Mutational study of a minibinder against integration host factor subunit beta

The target was integration host factor subunit beta from Alphaproteobacteria: MIKSELVQKLADENPNLFHRDIERLVSIVFDEIGAALQRGDRVELRGFGAFSVKHRPARVGRNPRTGDPVPIDEKFSPFFKPGKELRDRLNGVAKPTTPRAKSKK

The starting design was a 91-residue minibinder: SARETLVAFTRTVAEMMPPKERKLMLKLAEIIKNVKSEEEFKEEVARLKLEVDRKAEEFPDEGEDYVVLMINIHAHSVAMLKIFEEEAANQ

A model of the two together, with the target as the first chain:
Amino acid sequence: MIKSELVQKLADENPNLFHRDIERLVSIVFDEIGAALQRGDRVELRGFGAFSVKHRPARVGRNPRTGDPVPIDEKFSPFFKPGKELRDRLNGVAKPTTPRAKSKK
Amino acid sequence: SARETLVAFTRTVAEMMPPKERKLMLKLAEIIKNVKSEEEFKEEVARLKLEVDRKAEEFPDEGEDYVVLMINIHAHSVAMLKIFEEEAANQ
């Protein structure tokens, strides 16, 4: 879910809330999520340095392909799972992205 | 208000999570709604984070979902701390 879609969803579902508050709070949360993903090797929540993400995302590139910071791709929403490649790196479940070589039959 | 907005935001995010994680994220929404002070908020969030850590140990095959949950708890907590700063400045 893109940030703008989340803002619109909240505005539609909560007509009594100020749009400026929605935009501001969504931006704060997205920025903090982006910062956590950019650090790569851990979620900087007190006590969670010991939380076992298998590959302690020390080496997780921001963008799995280019190494660019996560904020470049606004498709990372605040409640969403990271993109498949990034999620696999964060959890240490690297799927071999082997080409679909024709099987041996 | 900003607090009401954050409660609604947090509940909306929780509804997009799997059932176990949803329950824990909804607890954050209730904390945001009901806490009276920044100190109380930090204590309640710390307890919630410990509960999340315990659940992640019980269900290791769901570890990525608990990572996503923890990131969201942290980010929404930062937003709530900013609201406390604004409320103090306006009062």
């Amino acid at each position: 879910m893109i940030k703008s879609e989340l803002v619109q969803k909240l505005a539609d579902e909560n007509p009594n809330l100020f749009h400026r508050d929605i935009e501001r709070l969504v931006s704060i949360v997205f920025d903090e999520i982006g910062a956590a993903l950019q650090r790569g090797d851990r979620v900087e929540l007190r006590g969670f340095g010991a939380f076992s993400v298998k590959h302690r995302p020390a080496r997780v590139g921001r963008n799995p392909r280019t190494g660019d910071p996560v904020p470049i791709d606004e498709k990372f929403s605040p409640f969403f799972k990271p993109g498949k490649e990034l999620r696999d790196r964060l959890n240490g479940v690297a799927k071999p992205t082997t080409p679909r070589a024709k099987s041996k039959k | 208000s900003a607090r009401e907005t954050l409660v609604a935001f947090t509940r909306t995010v929780a509804e997009m999570m799997p059932p176990k994680e949803r329950k824990l994220m909804l607890k954050l929404a209730e904390i945001i709604k009901n806490v009276k002070s920044e100190e109380e908020f930090k204590e309640e969030v710390a307890r919630l984070k410990l509960e999340v850590d315990r659940k992640a140990e019980e269900f290791p095959d769901e570890g990525e979902d608990y990572v996503v949950l923890m990131i969201n708890i942290h980010a929404h907590s930062v937003a709530m701390l900013k609201i406390f700063e604004e409320e103090a400045a306006n009062q």

Initially, binder helices 1 and 4 covered a hydrophobic target surface that included L6, L10, L25, V29, I33 and F79, with salt bridges to target R24 and K81. All structures and binding effects described here were predicted by computation, not measured in the laboratory.

1. The first candidate combined L6->P, K49->E and E64->D. Binder L6 had grazed target L25, E64 had grazed target K81, R87 and N91, and K49 had no steady partner. According to the prediction, it bound far worse than the starting design. No reliable complex emerged, perhaps because proline disrupted helix 1.

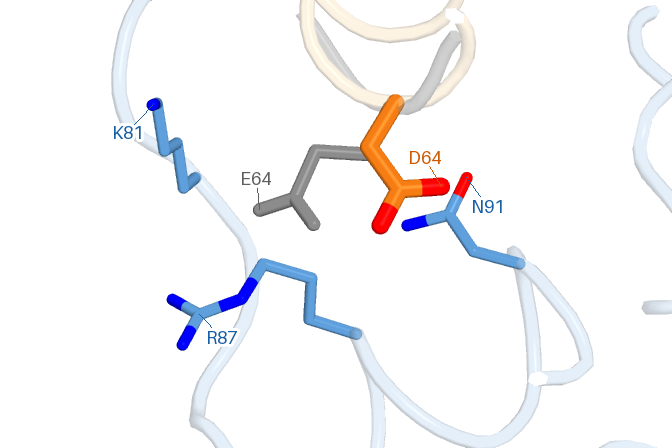
E64->D near target K81, R87 and N91, with the old side chain gray, the new one orange and target residues blue. Each close-up shows one of several predicted models, with close polar atoms joined by dashes; the text follows the consensus of the predictions, so the two can differ.

2. F9->P and E86->M replaced a ring lying against target L6, L10, L25, V26 and V29, and a glutamate paired with target R24. Carrying both, the binder was severely impaired in predicted binding. Its placement was uncertain; lost hydrophobic bulk, a distorted helix and the missing charge may all have contributed.

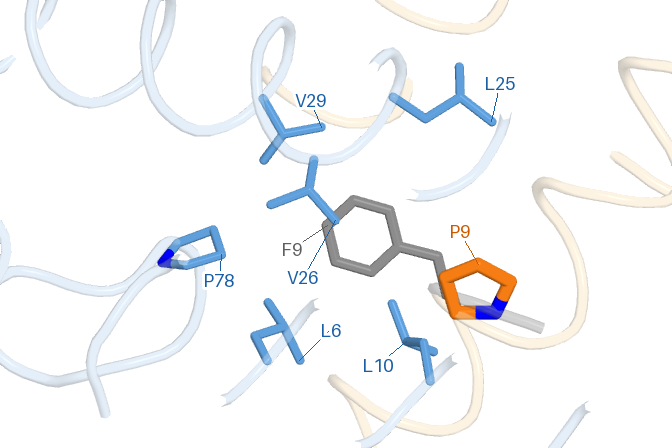
F9->P among target L6, L10, L25, V26 and V29.

3. A2->F and L6->I altered residues that had brushed target L25, while A46->W altered one without steady contacts. Next to the starting design, this candidate was predicted to bind worse. F2 rested against target D21, R24 and L25, I6 met L25, and W46 remained unengaged. However, the binder shifted and lost contacts, including its salt bridge to target K81, which apparently outweighed the gains.

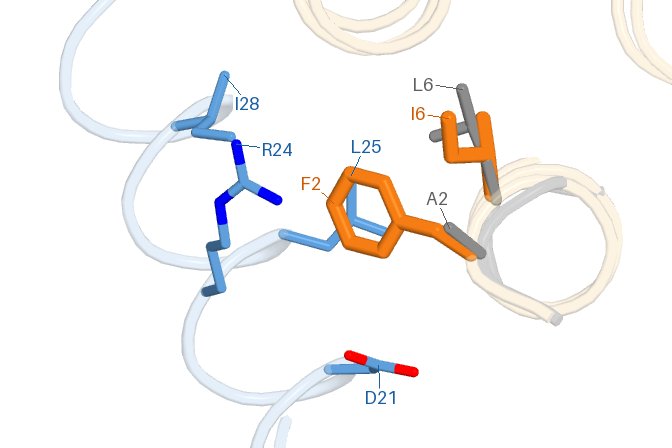
A2->F and L6->I beside target D21, R24 and L25.

4. E64->V came with M70->L and A75->M. Binder M70 had touched target F48, and A75 target V29, E32 and I33. The binder bearing these mutations was expected to stick far worse than the starting design. It could not be placed reliably, possibly because methionine overfilled the space available to alanine.

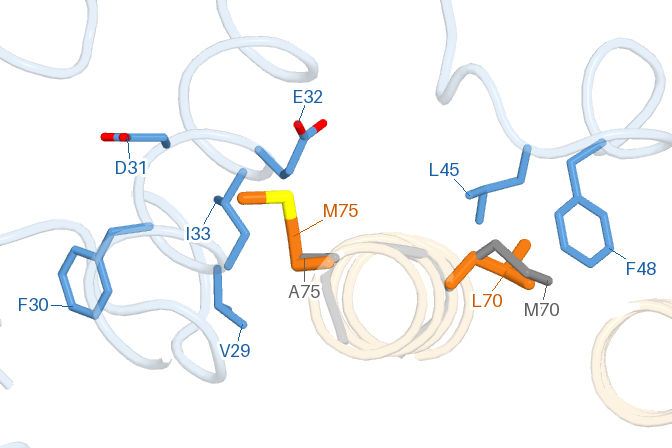
A75->M and M70->L near target V29, E32, I33 and F48.

5. E64->Q and E86->R removed acidic groups near target K81 and R24, respectively. Our calculations indicated that the pair disfavored complex formation. Q64 only skimmed target P82, R86 lay close to target R24, and the shifted binder lost its bridge to target K81. Repulsion between the arginines was a plausible cause.

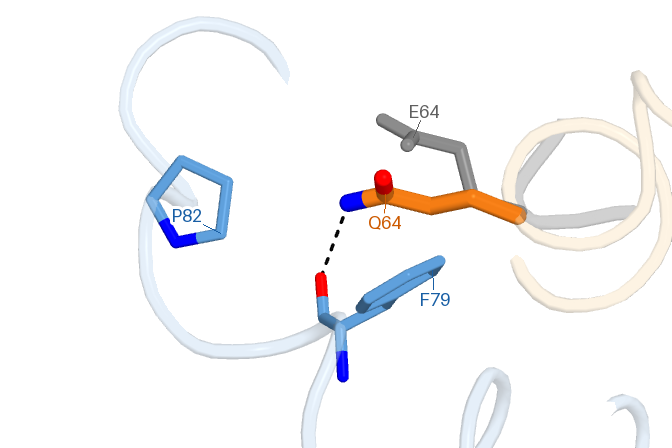
E64->Q near target F79 and P82.

6. F9->L reduced the side chain facing the hydrophobic patch around target L10, and I71->R replaced a neighbor of target I33. With these mutations in place, the modelled binder bound more tightly, becoming the best design so far. L9 preserved most of the packing, while R71 lay along target I33 and L37 and formed a salt bridge with D41, a dual role suited to arginine's hydrocarbon stem and charged tip. The binder also shifted, bringing helix 3 against target G47, F48 and R89. Neither mutation could be credited alone.

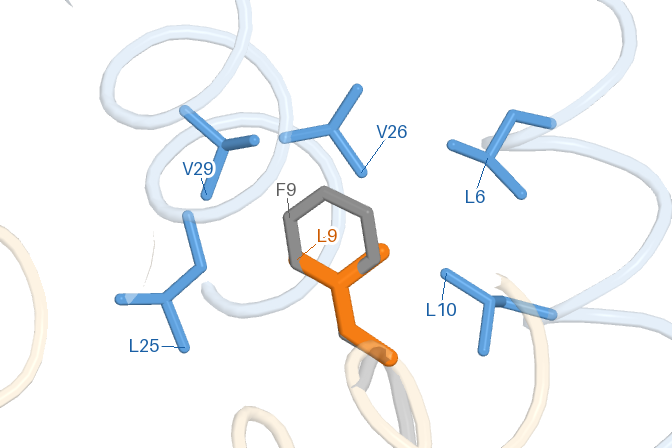
F9->L among target L6, L10, L25 and V26.

7. A46->G, R71->I and H76->F changed residues touching target F80 and L86, the D41 region, and V29, respectively. According to the prediction, this candidate bound worse than the best design so far. G46 disengaged, F76 stayed on target V29, and I71 met target I33, F51 and V53. Losing the salt bridges to target D41 and, elsewhere, K75 probably contributed.

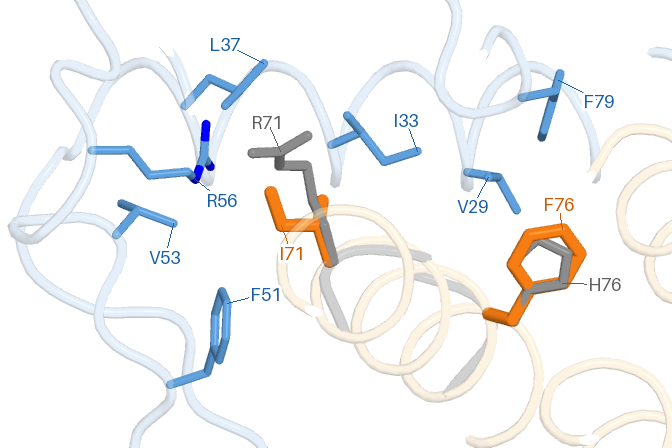
R71->I and H76->F near target V29, I33, L37, F51 and V53.

8. T12->W, A46->M and A56->F enlarged residues resting on target K9, on F80 and L86, and on P78. Carrying them, the binder was greatly impaired in computed binding. W12 added target M1, L6 and L10, but M46 merely brushed target F48 and F56 lost contact. Other helix 3 contacts disappeared too, suggesting that this face could not accommodate the bulk.

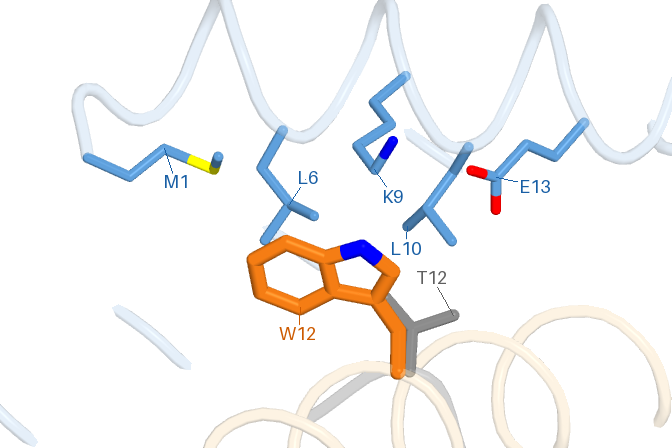
T12->W beside target M1, L6, K9 and L10.

9. A56->G, D61->E and V67->I followed. A56 had touched target P78, D61 had paired with target K75, and V67 had fitted against target V53, S77 and P78. Next to the best design so far, predicted binding was far worse. No dependable complex was obtained, hinting that this target strand region demanded precise side-chain geometry.

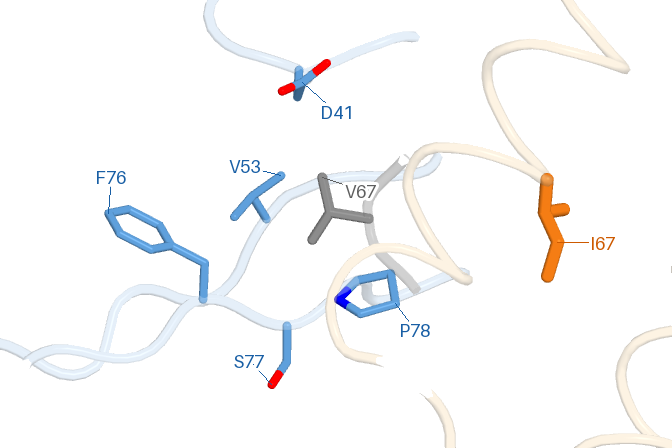
V67->I near target V53, S77 and P78.

10. E43->L and K49->R replaced a glutamate that touched target L86 and paired with R89, and a lysine lying on target F80. The binder bearing them was predicted to stick about as well as the best design so far, and was not retained. L43 contacted target R89 and L90, while R49 kept target F80. New packing may have offset the lost salt bridge.

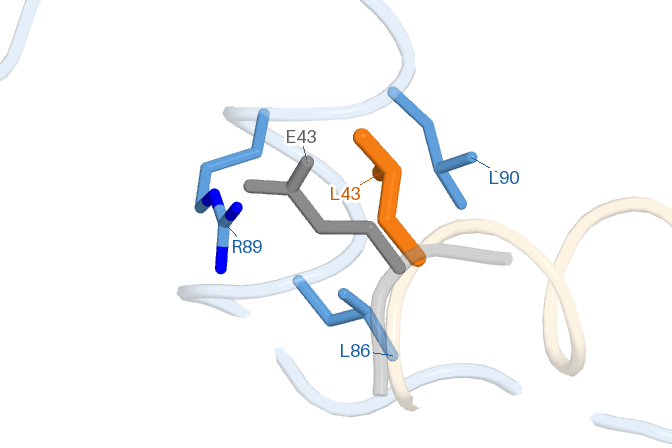
E43->L beside target L86, R89 and L90.

11. T5->I, L9->F and V67->L altered contacts with target L17, D21, I22 and L25, with the L10 patch, and with V53, S77 and P78. Our calculations indicated that they strongly disfavored complex formation. I5 kept its partners, F9 exchanged target L25 for V29, L67 lost target S77, and binder K42 left target G47. These modest changes did not fully explain so large a decline.

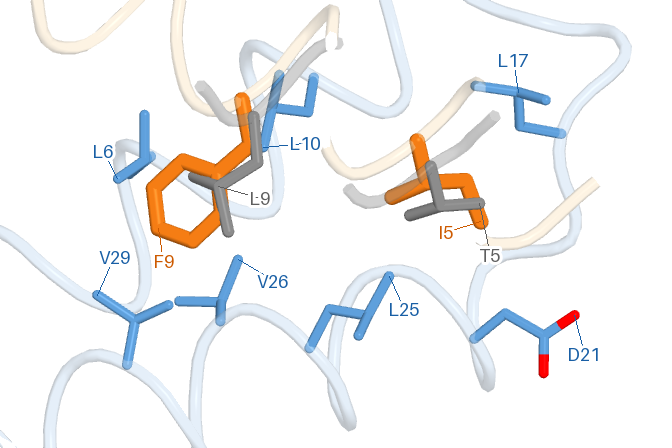
L9->F and T5->I near target L6, L10, L17, D21 and L25.

12. A2->Q, T5->A and L9->E changed residues that all adjoined target L25, A2 only lightly. With these mutations in place, the binder was expected to bind far more loosely. Its position could not be established, plausibly because burying glutamate among target leucines and valines was costly.

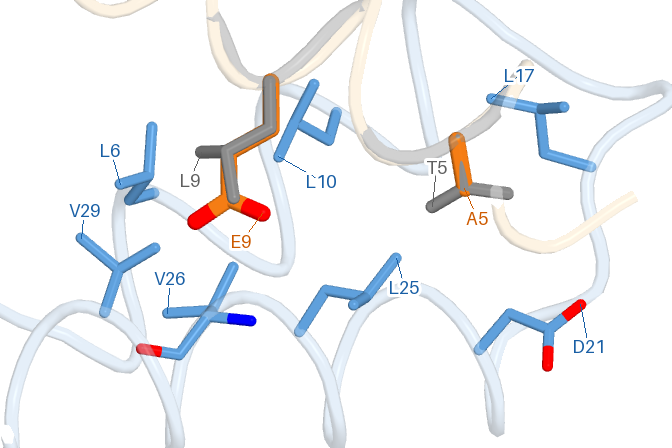
L9->E and T5->A near target L6, L10, L17, L25 and V26.

13. L9->F, at the target's L10 patch, was paired with K42->E, where lysine had lain against target G47 and F48. According to the prediction, this candidate bound far worse than the best design so far. F9 added target V29, but E42 lost target G47, and neighboring helix 3 residues lost contacts with target F48 and F80. Extra packing on helix 1 apparently could not compensate.

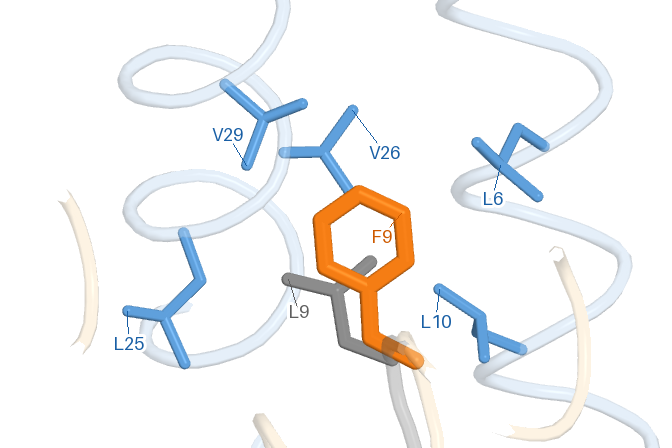
L9->F among target L6, L10, L25, V26 and V29.

14. S1->D and L6->D replaced light contacts with target L17, D21 and L25, while A75->L enlarged a residue against target V29 and I33. Carrying these, the binder was severely impaired in predicted binding. No reliable arrangement emerged. As in candidate 4, crowding at position 75 was possible, as was repulsion here from target D21.

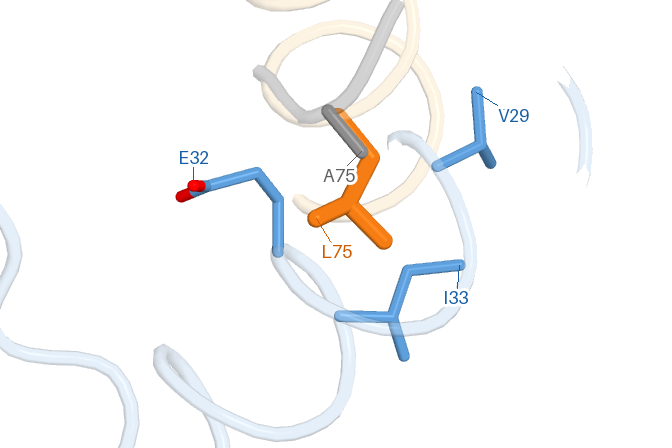
A75->L beside target V29, E32 and I33.

15. R47->K and H76->F altered the partners of target L90 and V29. Next to the best design so far, the modelled candidate bound worse. F76 added target F79, but K47 disengaged and the shifted binder lost its salt bridges to target R89, suggesting weaker anchoring of helix 3.

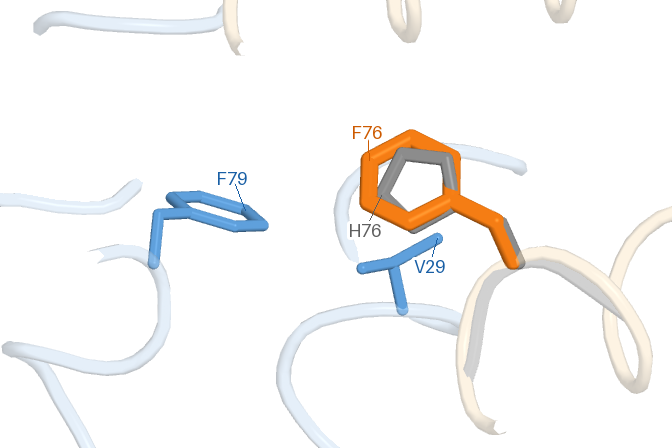
H76->F near target V29 and F79.

16. K42->I, A46->G and D53->N changed helix 3 residues facing target G47 and F48, F80 and L86, and F79 and F80. The binder bearing them was predicted to stick better and became the best design so far. I42 and N53 kept their predecessors' contacts, including the hydrogen bond from position 53 to the target F80 backbone, while G46 touched only lightly. The contacts did not explain the gain, although uncharged side chains may have been easier to bury beside these rings.

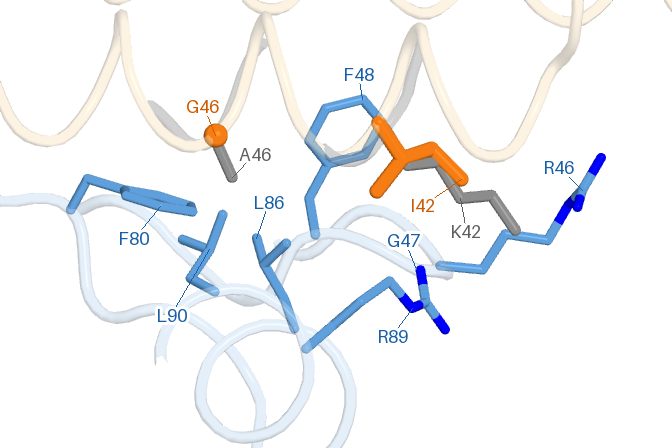
K42->I and A46->G near target G47, F48, F80 and L86.

17. L9->W and H76->E replaced residues against the target's L10 patch and V29. Our calculations indicated that they strongly disfavored complex formation. W9 reached target V29 and F30 but left L25, and E76 scarcely met V29. Excess bulk or a charge in hydrophobic surroundings could have been responsible.

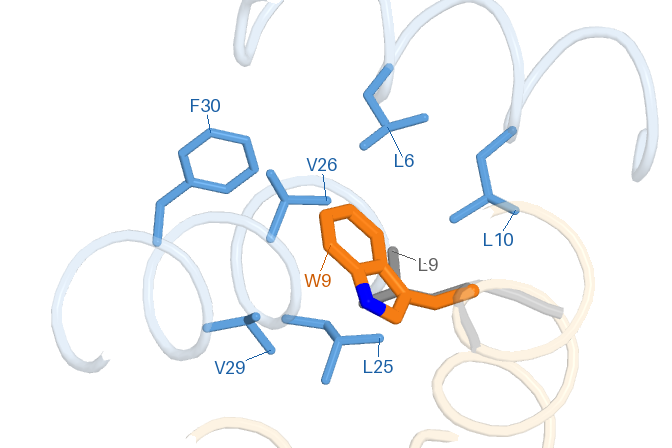
L9->W among target L6, L10, L25, V29 and F30.

18. E43->L, V45->A and K49->R changed residues touching target R89, F48, and both F48 and F80. With these mutations in place, the modelled binder bound more tightly, and all were carried forward. L43 added target L90, A45 and R49 kept their partners, and binder E39 gained a backbone hydrogen bond to target R89. Since the mutations at 43 and 49 had been jointly neutral in candidate 10, the gain may have depended on the smaller A45 or on the altered neighbors from candidate 16.

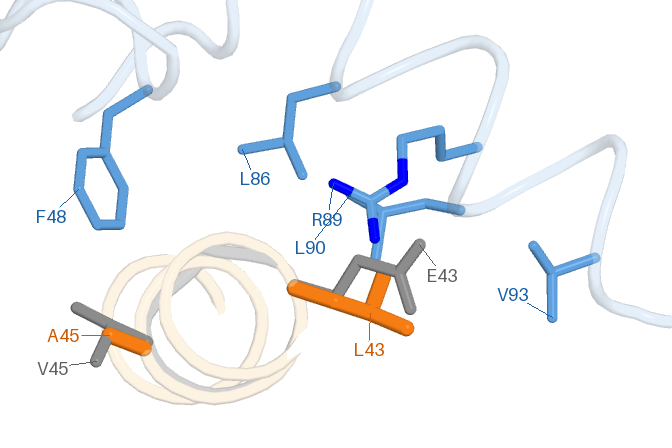
E43->L and V45->A near target F48, R89 and L90.

19. E38->L, E40->N and A45->L altered a salt bridge to target R46, a glancing contact with target R89, and packing against target F48. According to the prediction, this candidate bound far worse than the best design so far. L38 disengaged, N40 remained marginal, and binder L45 only brushed target L45. Other helix 3 contacts also vanished, possibly through crowding and loss of the charge pair.

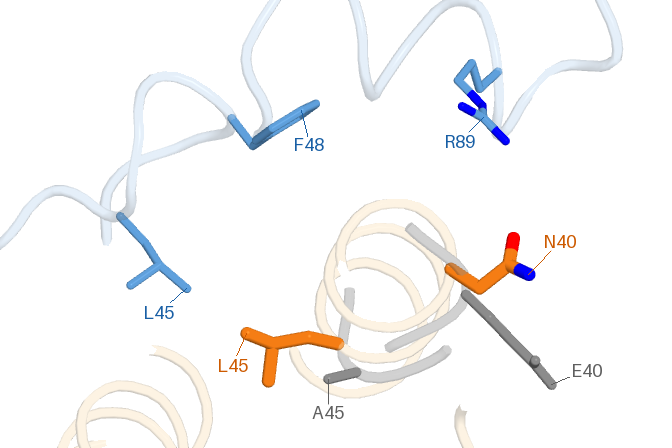
A45->L and E40->N near target L45, F48 and R89.

Candidate 18 was best overall, with a confidently modelled interface and far better predicted binding than the start. It carried F9->L, K42->I, E43->L, V45->A, A46->G, K49->R, D53->N and I71->R.

Its sequence was: SARETLVALTRTVAEMMPPKERKLMLKLAEIIKNVKSEEEFILEAGRLRLEVNRKAEEFPDEGEDYVVLMRNIHAHSVAMLKIFEEEAANQ

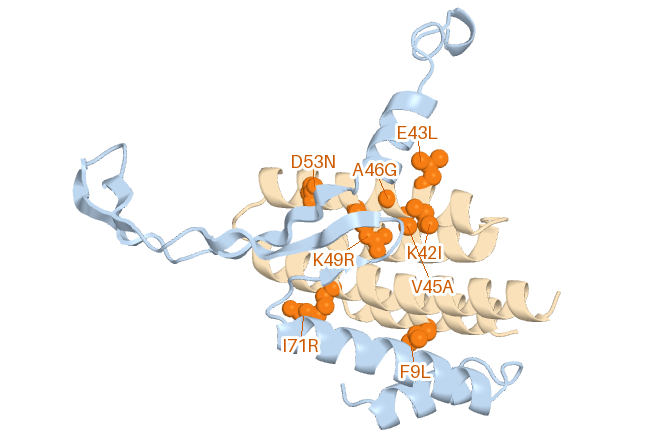
The final complex, with the target pale blue, the binder pale orange and side chains differing from the start as orange spheres.

Overall, the predictions favored a hydrophobic interface spread across binder helices 1, 3 and 4, although no mutation was tested alone. On helix 1, T5 and a medium-sized L9 suited the target surface around L10 and L25. Helix 3 covered target F48, F80 and L90 best with hydrophobic I42 and L43, small A45 and G46, long R47 and R49, and a neutral hydrogen-bonding N53. On helix 4, V67 fitted the target strands, A75 stayed small against target V29 and I33, and R71 combined packing with a bridge to target D41. Acidic binder residues 38, 61, 85 and 86 complemented target R46, K75 and R24. The predictions disfavored candidates introducing proline into helix 1, aromatic or acidic residues at 9, larger side chains at 46, 56 or 75, leucine at 45, replacements for H76, or a positive charge facing target R24.